Fitting a minibinder to a leucine-rich site on a DUF3575 protein

A glutamate stands just beyond a run of three leucines on a short helix, a charged group in otherwise oily surroundings. Together with a neighbouring pair of strands and the loop between them, this helix forms a site on a DUF3575 domain-containing protein from Bacteroidota. The binder is a three-helix protein of 70 residues.

Target sequence: MKSLITLASLLVTFAVQSQTYLHGEMGWPSLMGFEIEHFTQEDLSVHVNVGLVHVGLGVRKTLPSIAVPNSLLLSEVIANWYLDASTGLAGLVDVGGGSVTSLALGKRLDAGLFMVSAQFGLGWHDWMLASIRGSDQPSTREQFPWFTGQLKLGLRL

Starting binder: SKEEFARRVDRLDRRYRDALRRAEDAGPGNLEANADAFADVVDIQLELPSEIEDDPEGFFEYMDDILDQL

All structures and binding effects described here come from computation, not from experiment.

Binder helix 1 lies against target S71 to E76, helix 2 reaches across target L109 to V116, and helix 3 meets the edge of the site. Each trial introduces mutations into the current lead, initially the starting binder, and is judged against it.

Trial 1 is A23V + F38H + Q69M. Binder A23 touches target A111, F38 rests on target D110, A111 and F114 to V116, and Q69 grazes target P69. The combination is predicted to weaken binding greatly, and no reliable complex emerges. A smaller, polar ring probably suits the broad nonpolar seat of F38 poorly, although valine might also crowd A111.

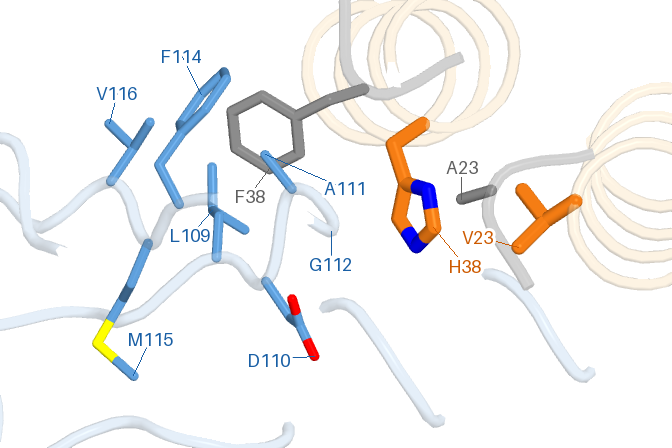
F38H and A23V near target A111, F114 and V116, with old side chains gray, new ones orange and target residues blue. Throughout, dashed lines are the polar contacts of just the one model drawn; the text counts only contacts that most of the models share.

Trial 2 makes Y16F + N34H + V42D. Binder Y16 lies on target L72 and L73 and hydrogen-bonds to E76, N34 bonds to the backbone of target L113, and V42 brushes target L109 and V116. Binding is predicted to weaken sharply. Both hydrogen bonds disappear, and binder V41 and Q45 leave target L109. Placing a carboxylate beside that leucine may add to the cost.

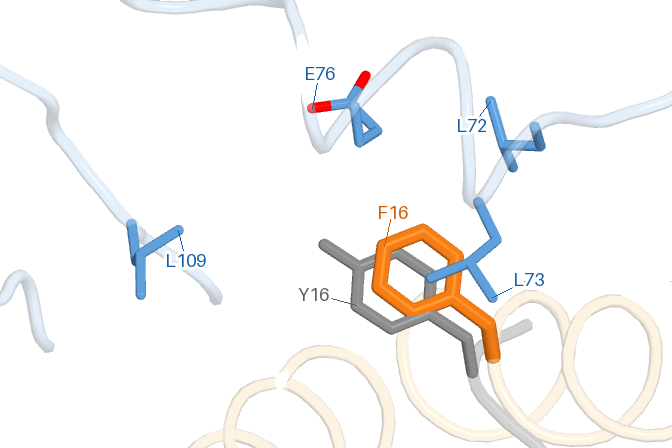
Y16F beside target L72, L73 and E76.

Trial 3 pairs L20H + A33G. Binder L20 touches target L72, while A33 has no lasting contact. The pair is predicted to strengthen binding and becomes the current lead. H20 keeps L72, reaches target A111 and hydrogen-bonds to target E76, while G33 stays out of contact. Histidine plausibly fits because it offers a flat face to nonpolar neighbours and a donor to the carboxylate, though its effect is not separated from the glycine's.

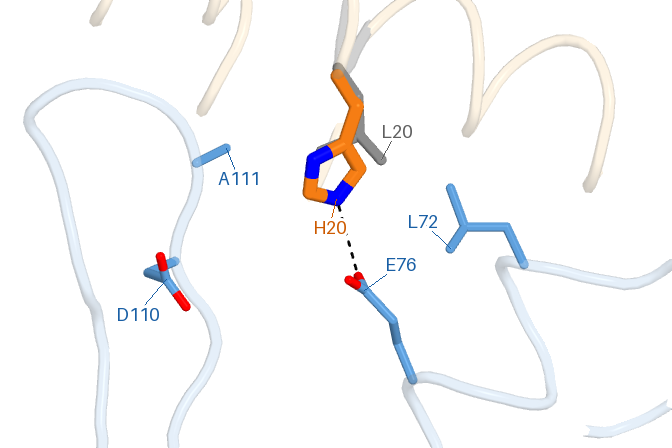
L20H among target L72, E76 and A111.

Trial 4 tries H20L + V42I + Q45R. Besides H20, with its bond to target E76, this replaces V42, at the fringe of target L109, and Q45, on target L73 and L109. Binding is predicted to stay about the same, and the lead is retained. L20 gives up E76 and A111, but I42 settles against L109 and R45 adds target V77, albeit near the like charge of target K107. Gains and losses may cancel.

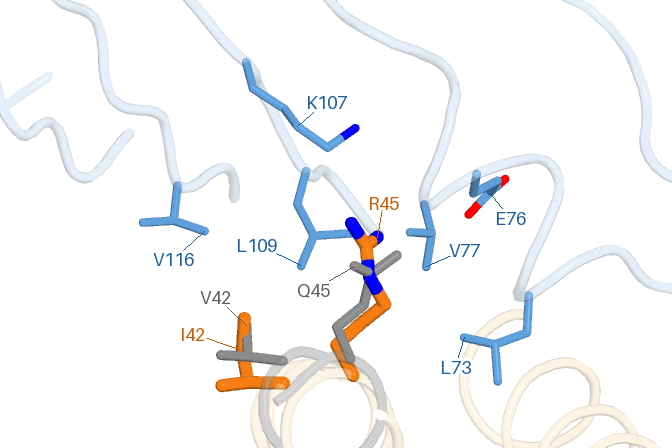
Q45R and V42I near target L73, V77, K107 and L109.

In trial 5, Y16A + F38K replaces two aromatic residues, one on target L72, L73 and E76, the other on the strands around target F114. This is predicted to weaken binding severely. The binder shifts, A16 loses touch with the target, and K38 forms a salt bridge with target D110 while abandoning F114 to V116. An ion pair apparently cannot repay so much lost nonpolar contact.

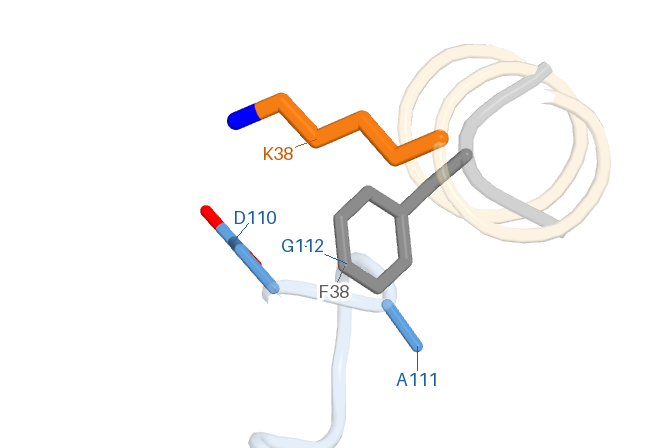
F38K near target D110, A111 and G112, with the old binder laid onto the new pose.

Trial 6 combines D13L + F38A. Binder D13 hydrogen-bonds to target S71 and the backbone of L72 and L73, while F38 covers the strands. A large weakening of binding is predicted, with no dependable placement of the binder. Leucine cannot accept hydrogen bonds and alanine cannot fill the space of a ring, so either could be responsible.

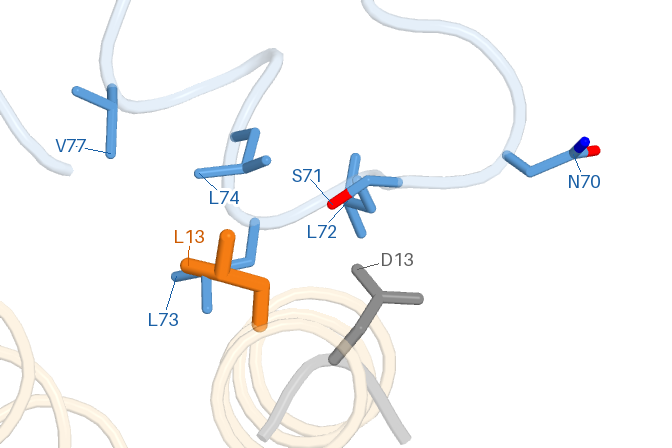
D13L near target S71, L72 and L73, with the variant laid onto the earlier design's pose.

Trial 7, Y16A + H20L, changes both binder residues that bond to target E76, each of which also touches L72. It is predicted to weaken binding greatly. A16 scarcely reaches L72, and L20 touches only that residue. Since L20 is tolerated in trial 4, the likelier cause is the gap left by alanine, perhaps compounded by leaving E76 without a partner.

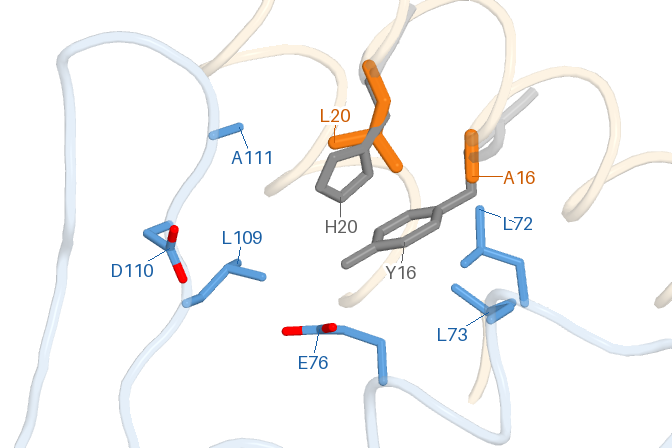
H20L and Y16A facing target L72, L73 and E76.

Trial 8 alters charge with D13R + A23D. Binder D13 sits at the start of the target helix by S71, and A23 lies against target A111. Binding is predicted to weaken drastically, and the complex cannot be modelled with confidence. Backbone NH groups at the start of a helix favor an acceptor, which arginine's side chain lacks. D23 may also face target D110 unfavorably.

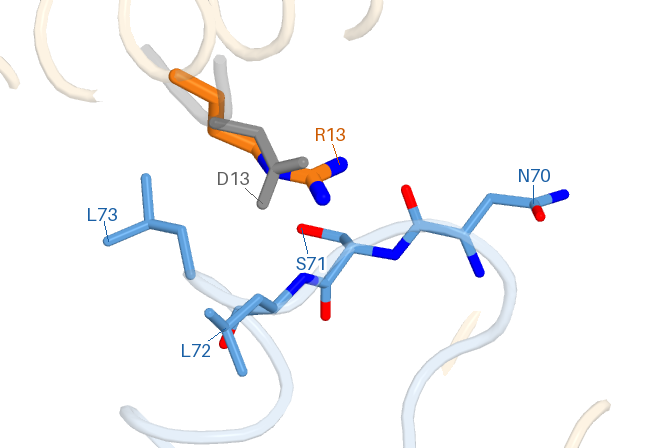
D13R near target S71, L72 and L73, with the variant laid onto the earlier design's pose.

Trial 9 is L12I + I44N + L48M. Binder L12 and I44 flank target L73, and L48 touches target L74. These mutations are predicted to weaken binding substantially. I12 keeps its contact and M48 reaches both leucines, but N44 hardly meets L73. A polar amide in this oily cluster is a plausible cause, and may also loosen the binder's own core.

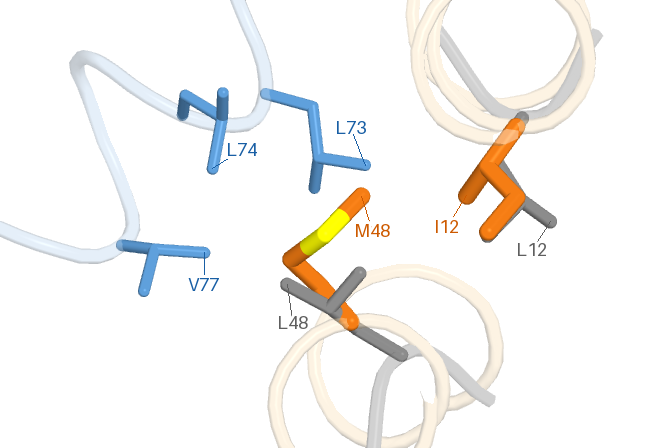
L48M and L12I around target L73, L74 and V77.

Trial 10 introduces Y16L + I44V + Q45H. All three old residues touch target L73, with Y16 also meeting L72 and bonding to E76, and Q45 reaching L109. The set is predicted to strengthen binding and is carried forward as the current lead. L16 keeps both leucines, V44 keeps L73, and H45 retains its neighbours while adding a hydrogen bond to E76. Binder H20 also closes against E76. The glutamate now sits between two histidines, which seems to free position 16 for purely nonpolar contact, though no single mutation can be credited.

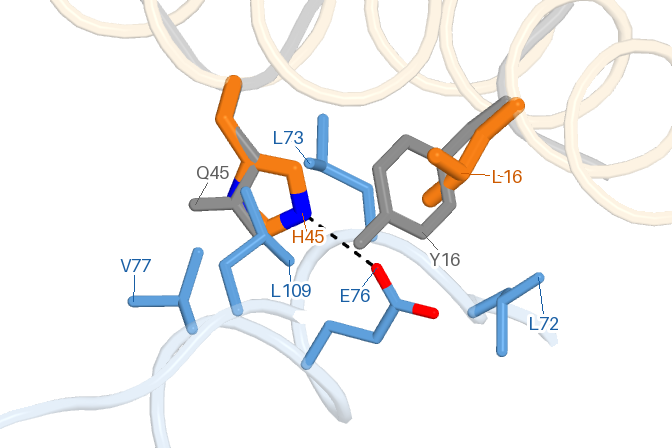
Q45H and Y16L around target L72, L73, E76 and L109.

Trial 11 makes P28I + Y62F + M63L. Binder P28, in a loop, skims target L113, while in helix 3 Y62 rests on target L74 and M63 just reaches it. Binding is predicted to weaken greatly. The binder moves, and none of the new residues holds a lasting contact. Such peripheral contacts do not explain the size of the loss, which might arise in the binder's fold.

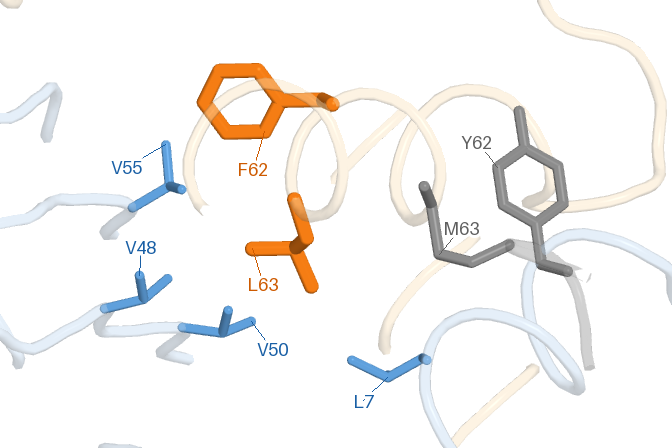
Y62F and M63L with target L7, V48, V50 and V55, the old binder laid onto the new pose.

Trial 12, D13E + N34I, changes the two residues that bond to target backbone, D13 at L72 and L73 and N34 at L113. The pair is predicted to weaken binding. E13 preserves the aspartate's hydrogen bonds, whereas I34 touches target L113 and F114 without bonding. That missing bond is a likely cost, although the longer glutamate may also nudge the binder, as H20 loses target A111.

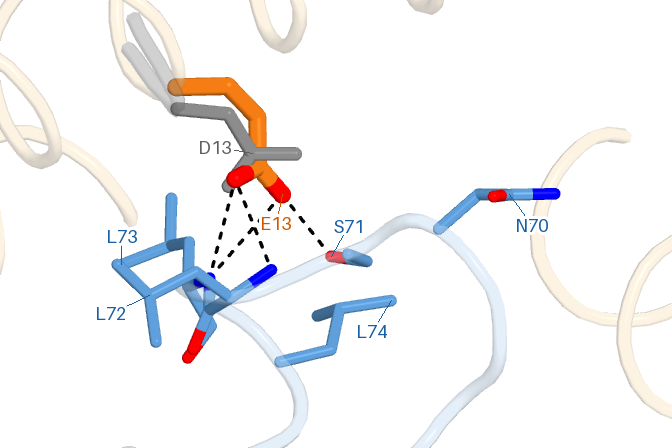
D13E beside target S71, L72 and L73.

Trial 13 combines L16Y + N34Y + A35L. Binder L16 lies on target L72 and L73, N34 bonds to target L113, and both N34 and A35 touch target F114. A severe weakening of binding is predicted, with no trustworthy complex. Tyrosine occupies position 16 in earlier leads, so crowding around F114 is the stronger suspect, though tyrosine may fit less well alongside H45.

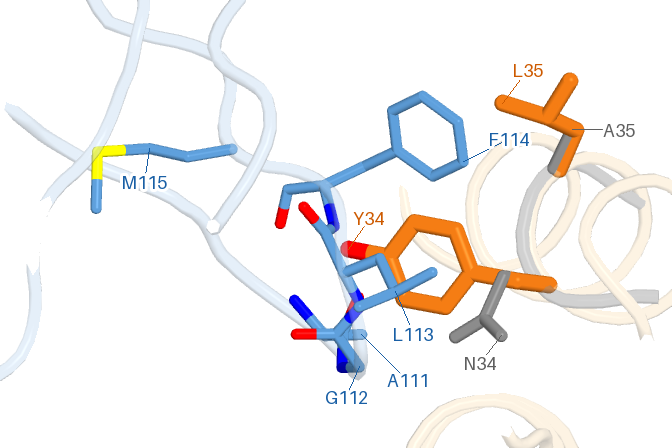
N34Y and A35L near target L113 and F114, with the variant laid onto the earlier design's pose.

Trial 14 is L16F + V42S, replacing the leucine on target L72 and L73 and the valine bordering target L109 and V116. It is predicted to weaken binding sharply. F16 extends to target E76, binder H20 loses its bond to that glutamate, and H45 leaves L73. The ring seems to displace a polar partner without supplying one. S42, which only skims L109, may contribute.

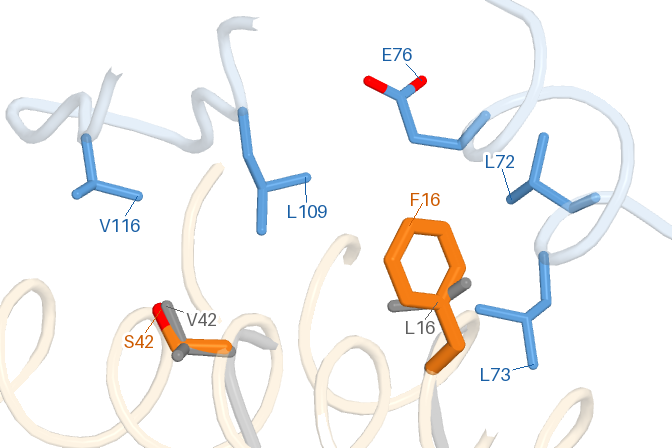
L16F and V42S near target L72, L73, E76 and L109.

Trial 15 tries L16H + L31E + M63Y. Binder L16 covers target L72 and L73, L31 rests on target F114, and M63 grazes target L74. Binding is predicted to weaken by a wide margin. H16 gains a hydrogen bond to target E76, but E31 nearly loses F114, Y63 makes no lasting contact, and binder L12 and L48 leave L73. Another bond to the glutamate apparently does not offset the lost nonpolar cover.

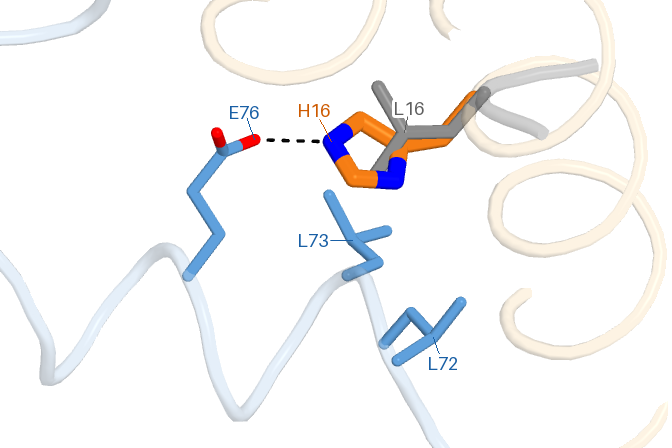
L16H beside target L72, L73 and E76.

Trial 16 pairs R17F + H45I. Binder R17 leans on target L72, while H45 touches target L73 and L109 and bonds to E76. These changes are predicted to weaken binding. F17 keeps L72, but I45 holds only L109, and binder V44 slips off L73. This suggests that position 45 benefits from reach and a polar tip, both of which isoleucine lacks.

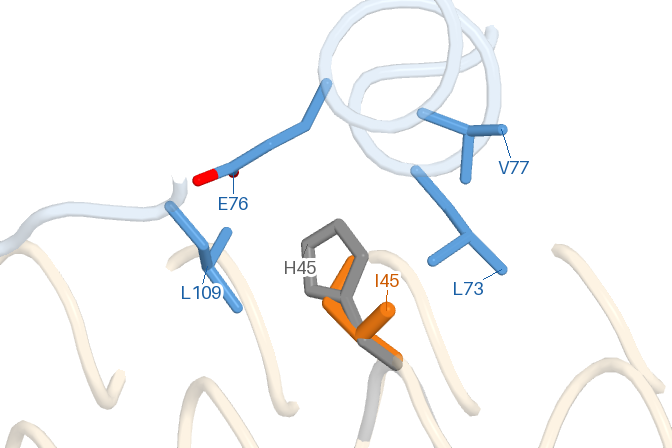
H45I near target L73, E76 and L109.

Trial 17 makes D13F + H20Y. Binder D13 bonds to the start of the target helix, and H20 bonds to target E76 while touching A111. The prediction is a large weakening of binding. F13 lies on target L72 and L73, and Y20 keeps only A111. Neither preserves the old hydrogen bonds, and a new one from binder Q69 to target N70 appears to be insufficient compensation.

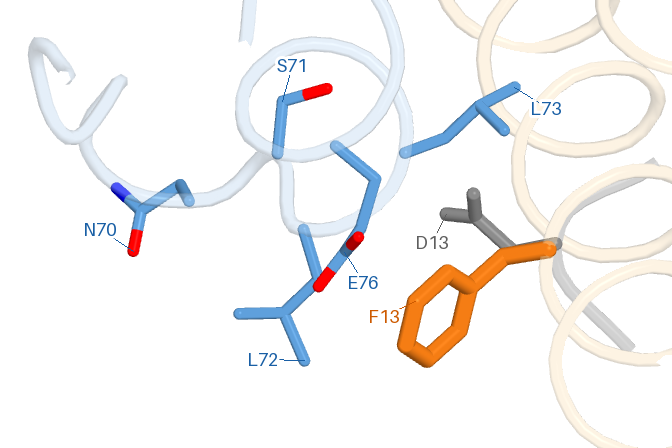
D13F beside target S71, L72 and L73.

Trial 18 is L16I + P28I, at the leucine on target L72 and L73 and the loop proline near target L113. Binding is predicted to weaken greatly, and no convincing complex results. Isoleucine branches close to the backbone and may fit position 16 badly. However, P28I also occurs in trial 11, so losing the proline is an equally credible cause.

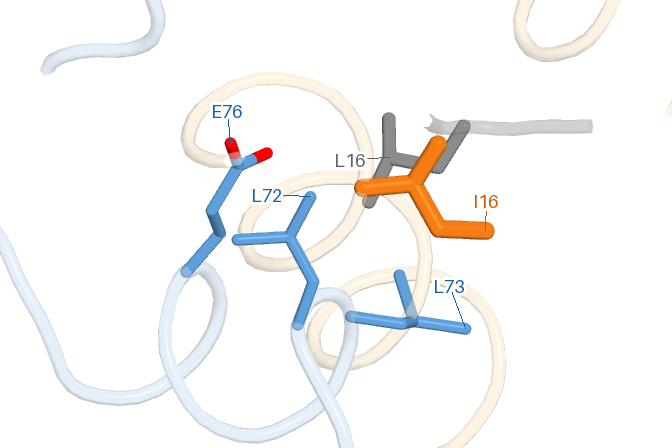
L16I near target L72, L73 and E76, with the variant laid onto the earlier design's pose.

Trial 19 combines F38Y + Y62R. Binder F38 occupies its seat between target A111 and V116, and Y62 rests on target L74. The pair is predicted to weaken binding. Y38 keeps the ring's contacts and adds hydrogen bonds to the backbone of target L109 and V116, while R62 leaves L74 and only brushes target P69. Uncovering L74 may outweigh the new bonds, or burying the hydroxyl may itself be costly.

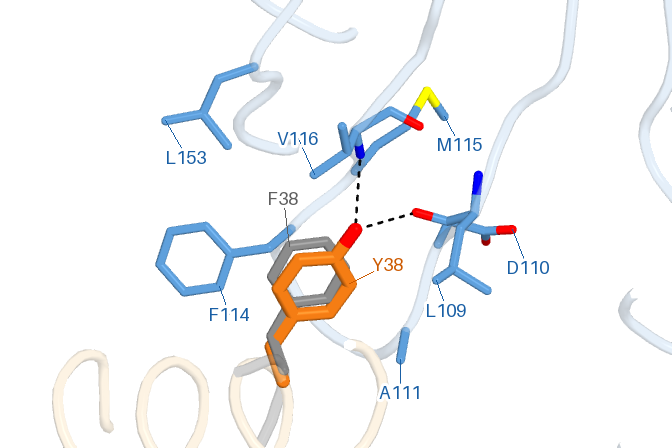
F38Y among target L109, A111, F114 and V116.

The best design is therefore the lead from trial 10, carrying Y16L + L20H + A33G + I44V + Q45H. It is predicted to bind much more strongly than the starting binder, with a confidently modelled interface.

Final binder: SKEEFARRVDRLDRRLRDAHRRAEDAGPGNLEGNADAFADVVDVHLELPSEIEDDPEGFFEYMDDILDQL

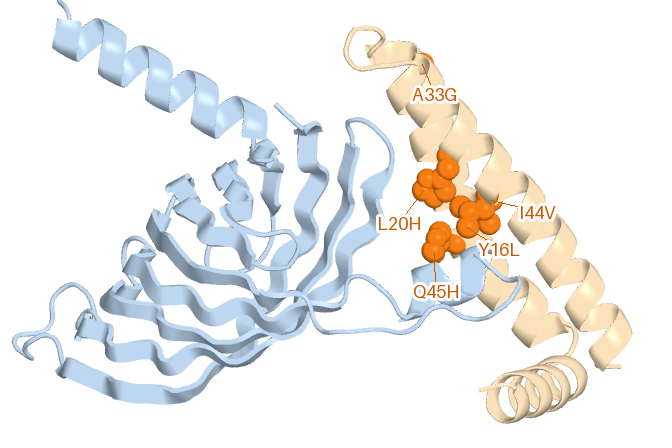
The whole final complex, with the target pale blue, the binder pale orange and side chains that differ from the start as orange spheres.

On the target's helix, the predictions favor a short acidic residue at binder position 13 to bond with target S71 and the backbone of L72 and L73. They favor nonpolar cover for target L72 and L73 from binder L12, L16, V44 and L48, with Y62 on target L74. Target E76 is best served by donors that can also lie against nonpolar neighbours, here histidines at binder positions 20 and 45.

On the strands, the predictions favor phenylalanine at binder position 38, asparagine at 34 for the backbone of target L113, leucine at 31 on target F114, and small residues at 23 and 35. Because mutations come in groups, the cautions are inferences: avoid nonpolar or basic residues at 13, alanine at 16, small or charged residues at 38, polar substitutions at 31, 42 and 44, and replacement of P28. Added hydrogen bonds are favored where the surrounding nonpolar contact survives.